# A nanobody against a helix-turn-helix protein

The surface this nanobody covers is largely helical, with adjoining loops and a short stretch of strand, and mixes aromatic and aliphatic side chains with charged ones. It belongs to a helix-turn-helix type 11 domain-containing protein from Aliarcobacter cryaerophilus. All structures and binding effects described here are computed, not measured.

Target: MEHDKLATRLSLIIYKLNQGERLTIESLAHEFGVSRRTIERDMARFSYFDIKKEGKEFFLDEIAVGKLNFDDIKNFAIFSGIKSLFPSLTNQFLK

Starting nanobody: QVQLVESGGGVVQTGDSLMLSCTVSGHTSSISIMGWFRQTPRKQREFVAAIRVSDSFTIYGNSVKGRFTVSRDNAKNMVYLRMNSLKPEDTAVYFCAVQEKGDDDYLYFDPDSYWGQGTQVTVSS

Computed backbone of the complex, before any changes:
């Protein structure tokens, strides 16, 4: 139950970043109906990705946008232990 | 109650290899992942590599895949970063990090992780 909510939220956040969106803790907390601390923890879970911060905004470097591939997603899911994330991220990255 | 001491930094030339070491001491029984980050002036800390304690599964940042290898010595509580084919872009302060397993069983680094003081690596053209 908690894993389903987490996997859905993380997959949507990484999808947005991979589309080139610039995200804030405040906008994500509002969108998902969770605390700022929850979103801060989510962003820490992406510690293995090169997510940049400029002021309050988080984003992927322009050269990285759209370049997260299947192996990156797989390795992240396996290493982190969030294996339910793998199908969700794969579905969103398939057109 | 975990202490981290990096060593092995220095000045090398493009194409050289270098091995960094991190000695992990204190209460280490709950440590779940160990890894390396790096930082240059004006840039945010960048993930380099990590190794999972339970099974030695490794993960690498895209800029270092194929060139760097993370490993550990369980008997000595050490984690290593072997850096091959060094480029000027690899110039940075390298930080060792470890994380204890939290309540949610997911493995990641955060500001509450244990961080070393860093060791400088400088790669000349």
């Amino acid at each position: 139950m908690e894993h389903d909510k987490l996997a859905t939220r993380l997959s949507l956040i990484i999808y947005k970043l991979n589309q080139g969106e610039r995200l804030t803790i405040e906008s994500l907390a509002h969108e998902f109906g969770v605390s700022r601390r929850t979103i801060e923890r989510d962003m820490a879970r992406f510690s293995y990705f090169d997510i940049k911060k400029e002021g309050k905004e988080f984003f992927l470097d322009e050269i990285a946008v759209g370049k997260l591939n299947f192996d990156d997603i797989k390795n992240f899911a396996i290493f982190s232990g969030i294996k339910s994330l793998f199908p969700s991220l794969t579905n969103q990255f398939l057109k | 109650q975990v202490q981290l001491v990096e060593s092995g930094g220095g000045v090398v030339q493009t194409g050289d290899s270098l091995m960094l070491s991190c000695t992990v001491s204190g209460h280490t029984s709950s440590i779940s992942i160990m890894g390396w980050f790096r930082q240059t002036p004006r840039k945010q800390r960048e993930f380099v590599a990590a190794i999972r304690v339970s099974d030695s599964f490794t993960i690498y940042g895209n800029s270092v895949k194929g060139r760097f290898t993370v490993s550990r010595d369980n008997a000595k509580n050490m984690v290593y970063l072997r850096m091959n084919s060094l480029k000027p872009e690899d110039t940075a302060v390298y930080f060792c990090a470890v994380q204890e397993k939290g309540d949610d069983d997911y493995l990641y680094f955060d500001p509450d992780s244990y961080w070393g003081q860093g060791t400088q690596v400088t790669v000349s053209s």

Numbering is sequential along each chain, not by an antibody scheme. Initially, the binder's Ile33 in CDR1 and Ala50, Arg52, Phe57 and Ile59 in CDR2 surround target Phe79. CDR3 runs past target Arg45, Tyr48 and Ser80, while framework residues reach target Lys52, Lys53 and Asp72. Each variant is made from, and compared with, the reference, meaning the best design so far.

## 1. Positions 57, 107 and 108

With Phe57→Ala, Leu107→Phe and Tyr108→Ile, the nanobody is predicted to bind far more weakly. The mutations remove the binder rings lying against target Ile78 and Phe79 (position 57) and Ala44, Arg45 and Tyr48 (108), and enlarge the side chain beside target Ser80. No reliable binding mode emerges, and no single mutation can be blamed.

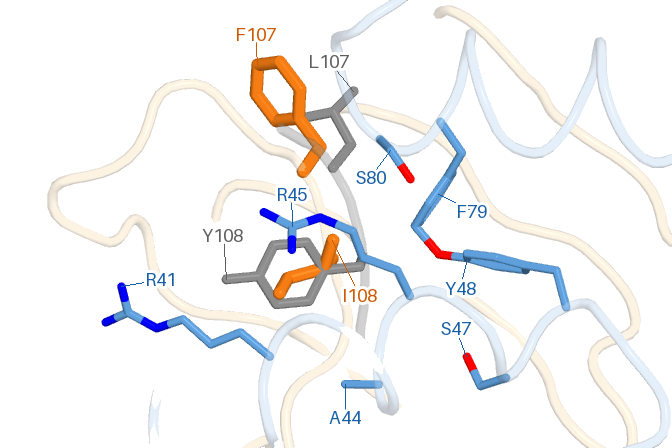
Tyr108→Ile and Leu107→Phe near target Arg45, Tyr48 and Ser80, with old side chains gray, new ones orange and target residues blue. Throughout, dashed lines are the polar contacts of just the one model drawn; the text counts only contacts that most of the models share.

## 2. Positions 59, 106 and 108

The combination of Ile59→Val, Tyr106→His and Tyr108→Ile scores far below the reference. Binder Ile59 normally touches target Tyr48, Asn75 and Phe79, and binder Tyr106 covers target Leu6, Gly81 and Ile82. Every replacement is smaller, so lost packing is plausible, but the complex is too uncertain to show it.

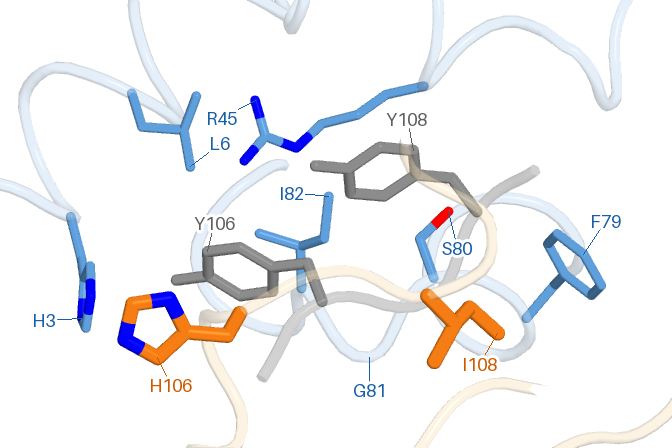
Tyr106→His and Tyr108→Ile beside target Leu6, Arg45 and Ile82.

## 3. Positions 104, 106 and 107

For Asp104→Glu, Tyr106→Phe and Leu107→Ile, the predicted effect is strongly negative. Though conservative, the mutations lengthen the acid paired with target Arg45, remove a hydroxyl, and move a branch next to backbone that hydrogen-bonds to target Tyr48 and Ser80. Without a dependable model, the cause remains open.

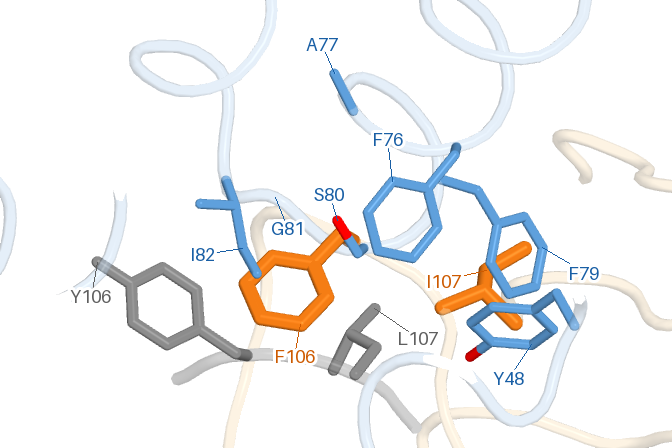
Tyr106→Phe and Leu107→Ile, overlaid on the reference pose, near target Tyr48, Ser80 and Ile82.

## 4. Position 108

Tyr108→Lys underperforms in silico. The binder's tyrosine rests against target Ala44, Arg45 and Tyr48, whereas the lysine variant has no convincing placement. Trading a flat ring for a positive charge beside an arginine is probably unfavorable.

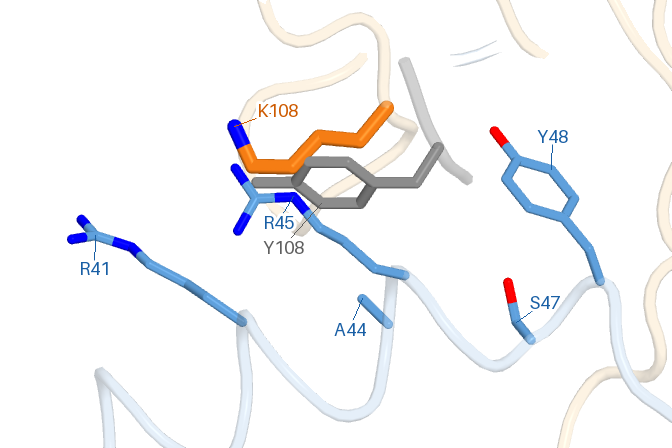
Tyr108→Lys beside target Ala44, Arg45 and Tyr48.

## 5. Position 108

Tyr108→Trp scores about level with the reference and is not carried forward. The larger ring still touches target Arg45 and Tyr48, reaches Phe76 and Phe79, and hydrogen-bonds to Ser47. Binder Asn62 also bonds to target Asp72. However, the binder loses its Asp104 salt bridge and the backbone bonds from Leu107 to target Tyr48 and Phe109 to target Ser47. Gains and losses appear to cancel.

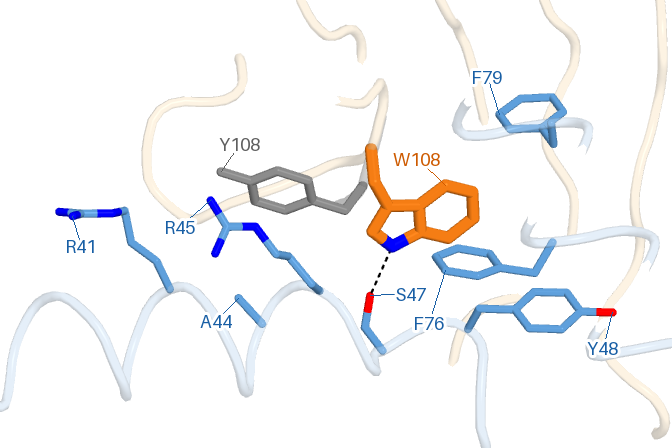
Tyr108→Trp among target Arg45, Ser47, Tyr48, Phe76 and Phe79.

## 6. Position 108

The Tyr108→Leu variant is predicted to bind much more weakly, and its position on the target is unresolved. Leucine is hydrophobic but lacks a broad face to lay against target Arg45 and Tyr48. Since only tryptophan has matched tyrosine, aromatic shape seems to matter.

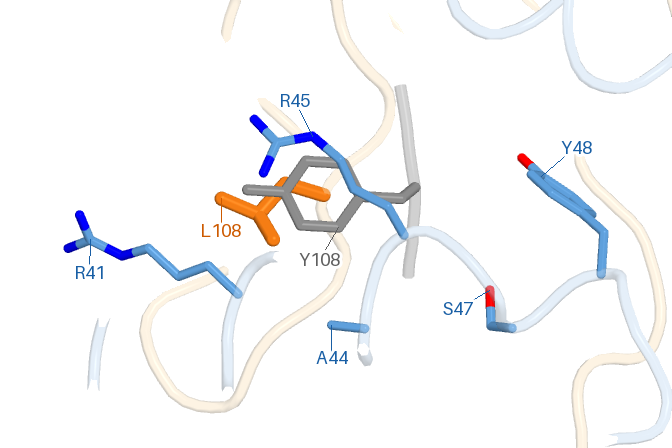
Tyr108→Leu near target Arg45 and Tyr48.

## 7. Position 33

Ile33→Val scores below the reference. The binder's isoleucine touches target Phe79, and valine is one carbon shorter. The fit may loosen, although the model is too uncertain to tell.

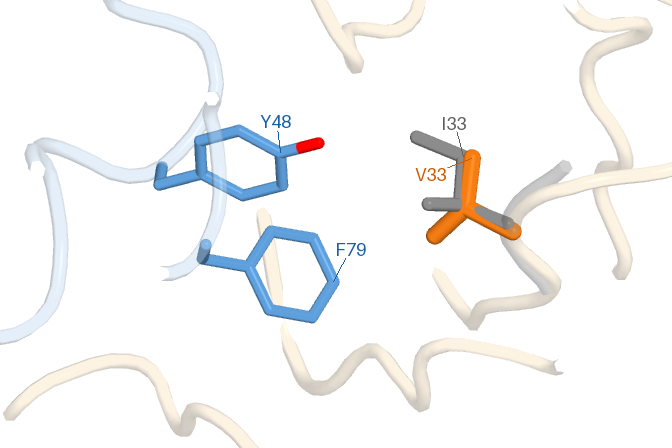
Ile33→Val near target Tyr48 and Phe79.

## 8. Positions 101, 105 and 106

Carrying Lys101→Arg, Asp105→Glu and Tyr106→Gly, the variant is predicted to bind more tightly and becomes the reference. Binder Asp105 only grazed target Ser80, but Glu105 lies against target Leu6 and engages Arg45 through a salt bridge and a backbone hydrogen bond. Gly106 gives up the tyrosine's packing, and position 101 has no lasting contact before or after.

The binder also loses the Asp104 salt bridge, the Leu107 packing on target Ser80 and the Tyr108 backbone bond to target Tyr48. Glycine may make room for the longer acid, but their contributions cannot be separated.

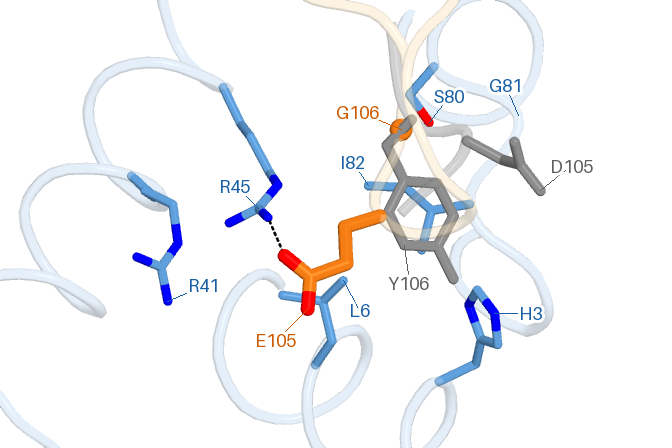
Tyr106→Gly and Asp105→Glu near target Leu6, Arg45 and Ile82.

## 9. Position 108

On the new reference, Tyr108→Trp has a negative predicted effect. Where tyrosine touches target Ala44 and Arg45, tryptophan extends to Tyr48, Phe76 and Phe79 and hydrogen-bonds to Ser47 and the Ala44 backbone. Binder Asp112 pairs with target Arg37, but binder Leu107 and Phe109 lose their hold on target Tyr48. As in variant 5, the bigger ring seems to gain contacts at its neighbors' expense.

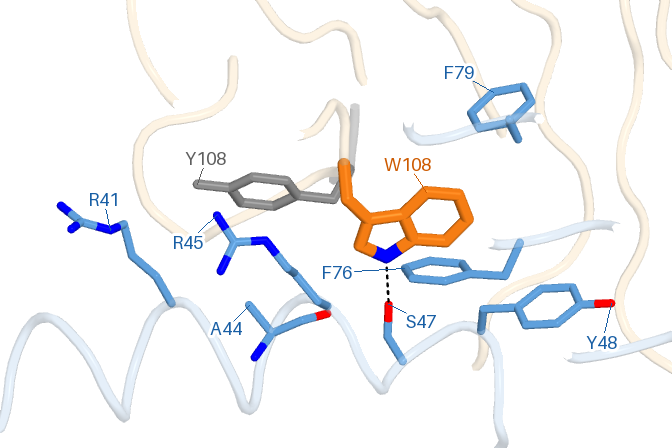
Tyr108→Trp among target Ala44, Ser47, Tyr48 and Phe79.

## 10. Position 106

Gly106→Pro underperforms badly in silico. Glycine only brushes target Ser80 and Ile82, while proline sits against Leu6, Arg45 and Ile82. Yet binder Glu105 loses its backbone hydrogen bond to target Arg45, suggesting that the rigid ring restricts a useful loop conformation.

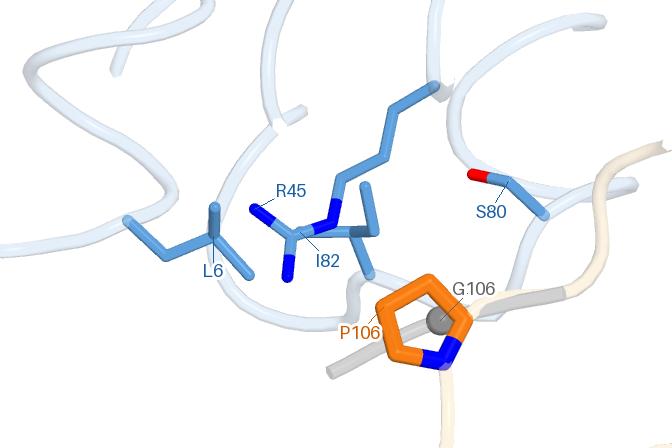
Gly106→Pro near target Leu6, Arg45 and Ile82.

## 11. Position 100

Glu100→Arg outperforms the reference in silico and replaces it. Neither side chain makes steady contact with the target. Nearby, binder Asp104 gains a salt bridge with target Arg41, and binder Glu105 now touches target Ile82 and hydrogen-bonds to the Lys83 backbone. The effect looks indirect: reversing a charge may reshape this acidic CDR3.

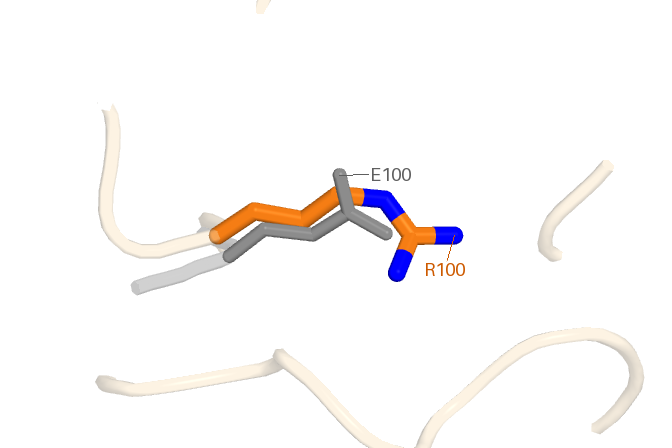
Glu100→Arg, with no target residue close enough to be drawn.

## 12. Positions 103, 105 and 106

Together, Asp103→Glu, Glu105→Asp and Gly106→Phe score far below the reference. Position 103 stays out of steady contact. Binder Phe106 nestles against target Leu6, Ile82 and Leu85, and binder Tyr108 gains packing on target Tyr48. However, the shorter Asp105 lacks the glutamate's contacts with target Leu6, Arg45, Ile82 and Lys83, and binder Asp104 releases target Arg41. The added packing apparently cannot compensate.

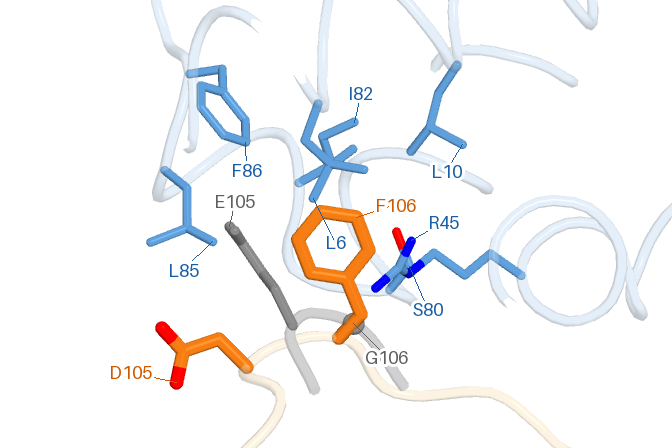
Gly106→Phe and Glu105→Asp near target Leu6, Arg45, Ile82 and Leu85.

## 13. Position 33

Applied to the current reference, Ile33→Val is predicted to bind more weakly. Valine still touches target Phe79, so the contacts offer no clear explanation. A less snug fit would be consistent with both this result and variant 7.

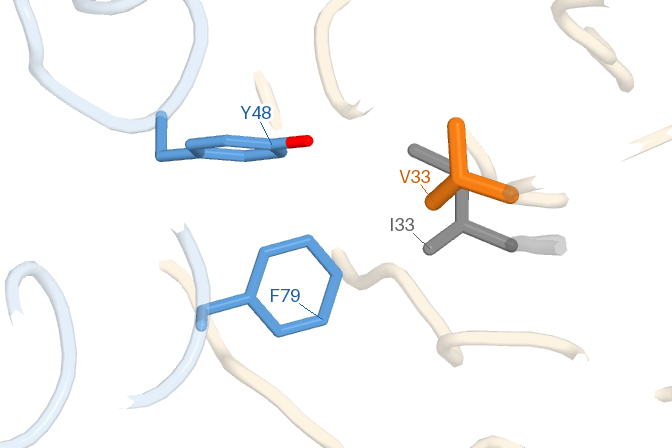
Ile33→Val beside target Phe79 and Tyr48.

## 14. Positions 105, 106 and 107

The predicted effect of Glu105→Asp, Gly106→Tyr and Leu107→Phe is strongly negative. Binder Tyr106 hydrogen-bonds to target His3 and covers Leu6, Gly81 and Ile82. Binder Phe107 keeps its backbone bonds and adds packing on target Ser80, and binder Asp104 pairs with target Arg45. But Asp105 again merely skims Ser80, so losing the glutamate's network may outweigh these gains.

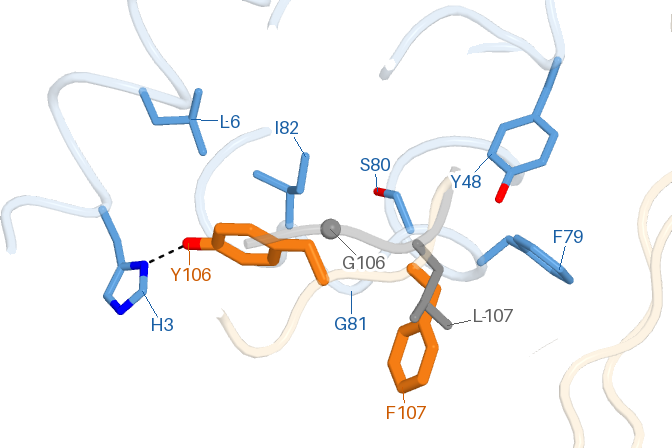
Gly106→Tyr and Leu107→Phe near target His3, Leu6, Tyr48 and Ser80.

## 15. Positions 52, 59 and 105

A variant with Arg52→Tyr, Ile59→Leu and Glu105→Arg is predicted to bind far more weakly, and no trustworthy complex results. It removes the binder arginine that hydrogen-bonds to the backbone of target Ile78 and Phe79, reshapes another Phe79 contact, and puts a positive charge near target Arg45 and Lys83. Any of these could contribute.

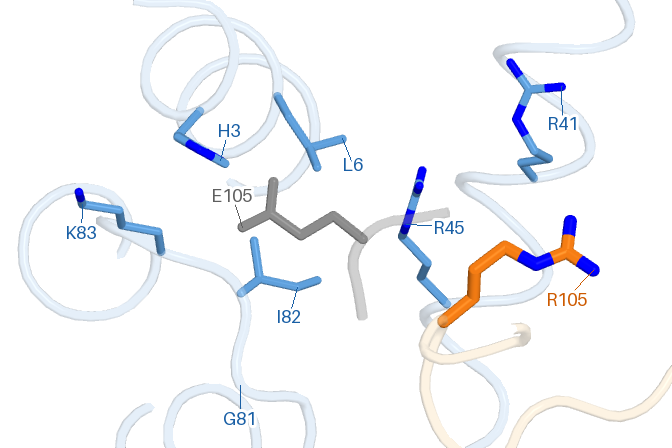
Glu105→Arg, overlaid on the reference pose, near target Arg41, Arg45 and Lys83.

## 16. Position 57

Phe57→Ile scores far below the reference. The binder's ring spans target Ile78 and Phe79, but isoleucine reaches only Ile78. Binder Glu105 also loses contacts with target Leu6, Arg45 and Ile82, although binder Asp104 pairs with that arginine. The ring may help seat the whole nanobody.

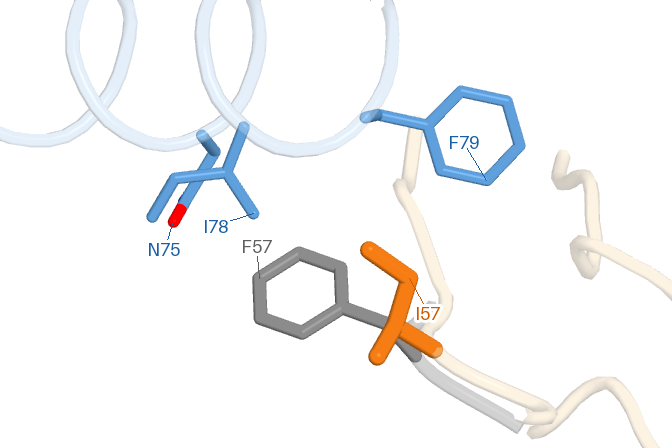
Phe57→Ile beside target Ile78 and Phe79.

## 17. Position 107

On its own, Leu107→Phe underperforms in silico. The backbone bonds to target Tyr48 and Ser80 survive, but binder Asp104 parts from target Arg41, and binder Glu105 from target Ile82 and Lys83. The extra bulk probably shifts the preceding stretch of loop.

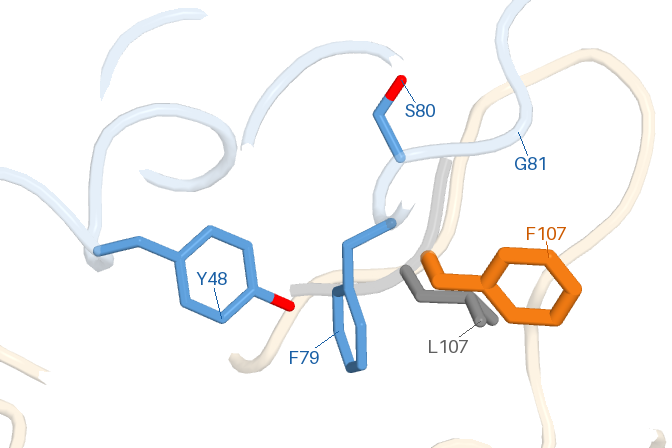
Leu107→Phe near target Tyr48, Phe79 and Ser80.

## 18. Position 50

For Ala50→Tyr, the predicted effect is negative and large. The binder's small alanine lies directly against target Phe79, so a tyrosine probably crowds the site, though no well-defined complex is available to confirm this.

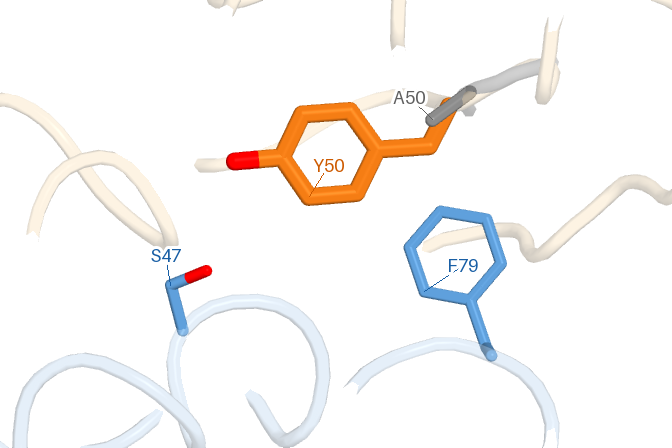
Ala50→Tyr near target Ser47 and Phe79.

## What the target wants

Variant 11 is the best design, carrying Glu100→Arg, Lys101→Arg, Asp105→Glu and Tyr106→Gly. It scores far above the starting nanobody, and its interface is predicted with confidence.

Final nanobody: QVQLVESGGGVVQTGDSLMLSCTVSGHTSSISIMGWFRQTPRKQREFVAAIRVSDSFTIYGNSVKGRFTVSRDNAKNMVYLRMNSLKPEDTAVYFCAVQRRGDDEGLYFDPDSYWGQGTQVTVSS

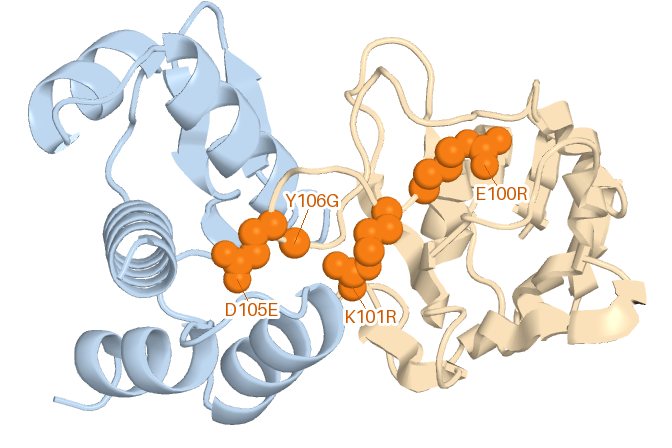
The final complex, with the target pale blue, the binder pale orange and side chains that differ from the start as orange spheres.

The predictions favor a close fit around target Phe79: the binder's full-length Ile33, small Ala50 and aromatic Phe57. Binder Arg52 and Ile59 complete this pocket but are varied only alongside other mutations. The framework contacts, from binder Gln44, Phe47 and Lys65 to target Lys53, Tyr48 and Asp72 respectively, persist untested.

In CDR3, the predictions favor the long acid Glu105 paired with flexible Gly106, and Asp104 facing target Arg41, apparently helped from a distance by Arg100. Binder Leu107, Tyr108 and Phe109 supply backbone hydrogen bonds to target Ser47, Tyr48 and Ser80, with a moderate aliphatic side chain preferred at 107 and a tyrosine ring at 108.

The changes to avoid are smaller side chains at binder positions 33 and 57, bulk at 50 or 107, proline at 106 and nonaromatic residues at 108. Added packing is not favored here when it costs the loop its existing hydrogen bonds and salt bridges.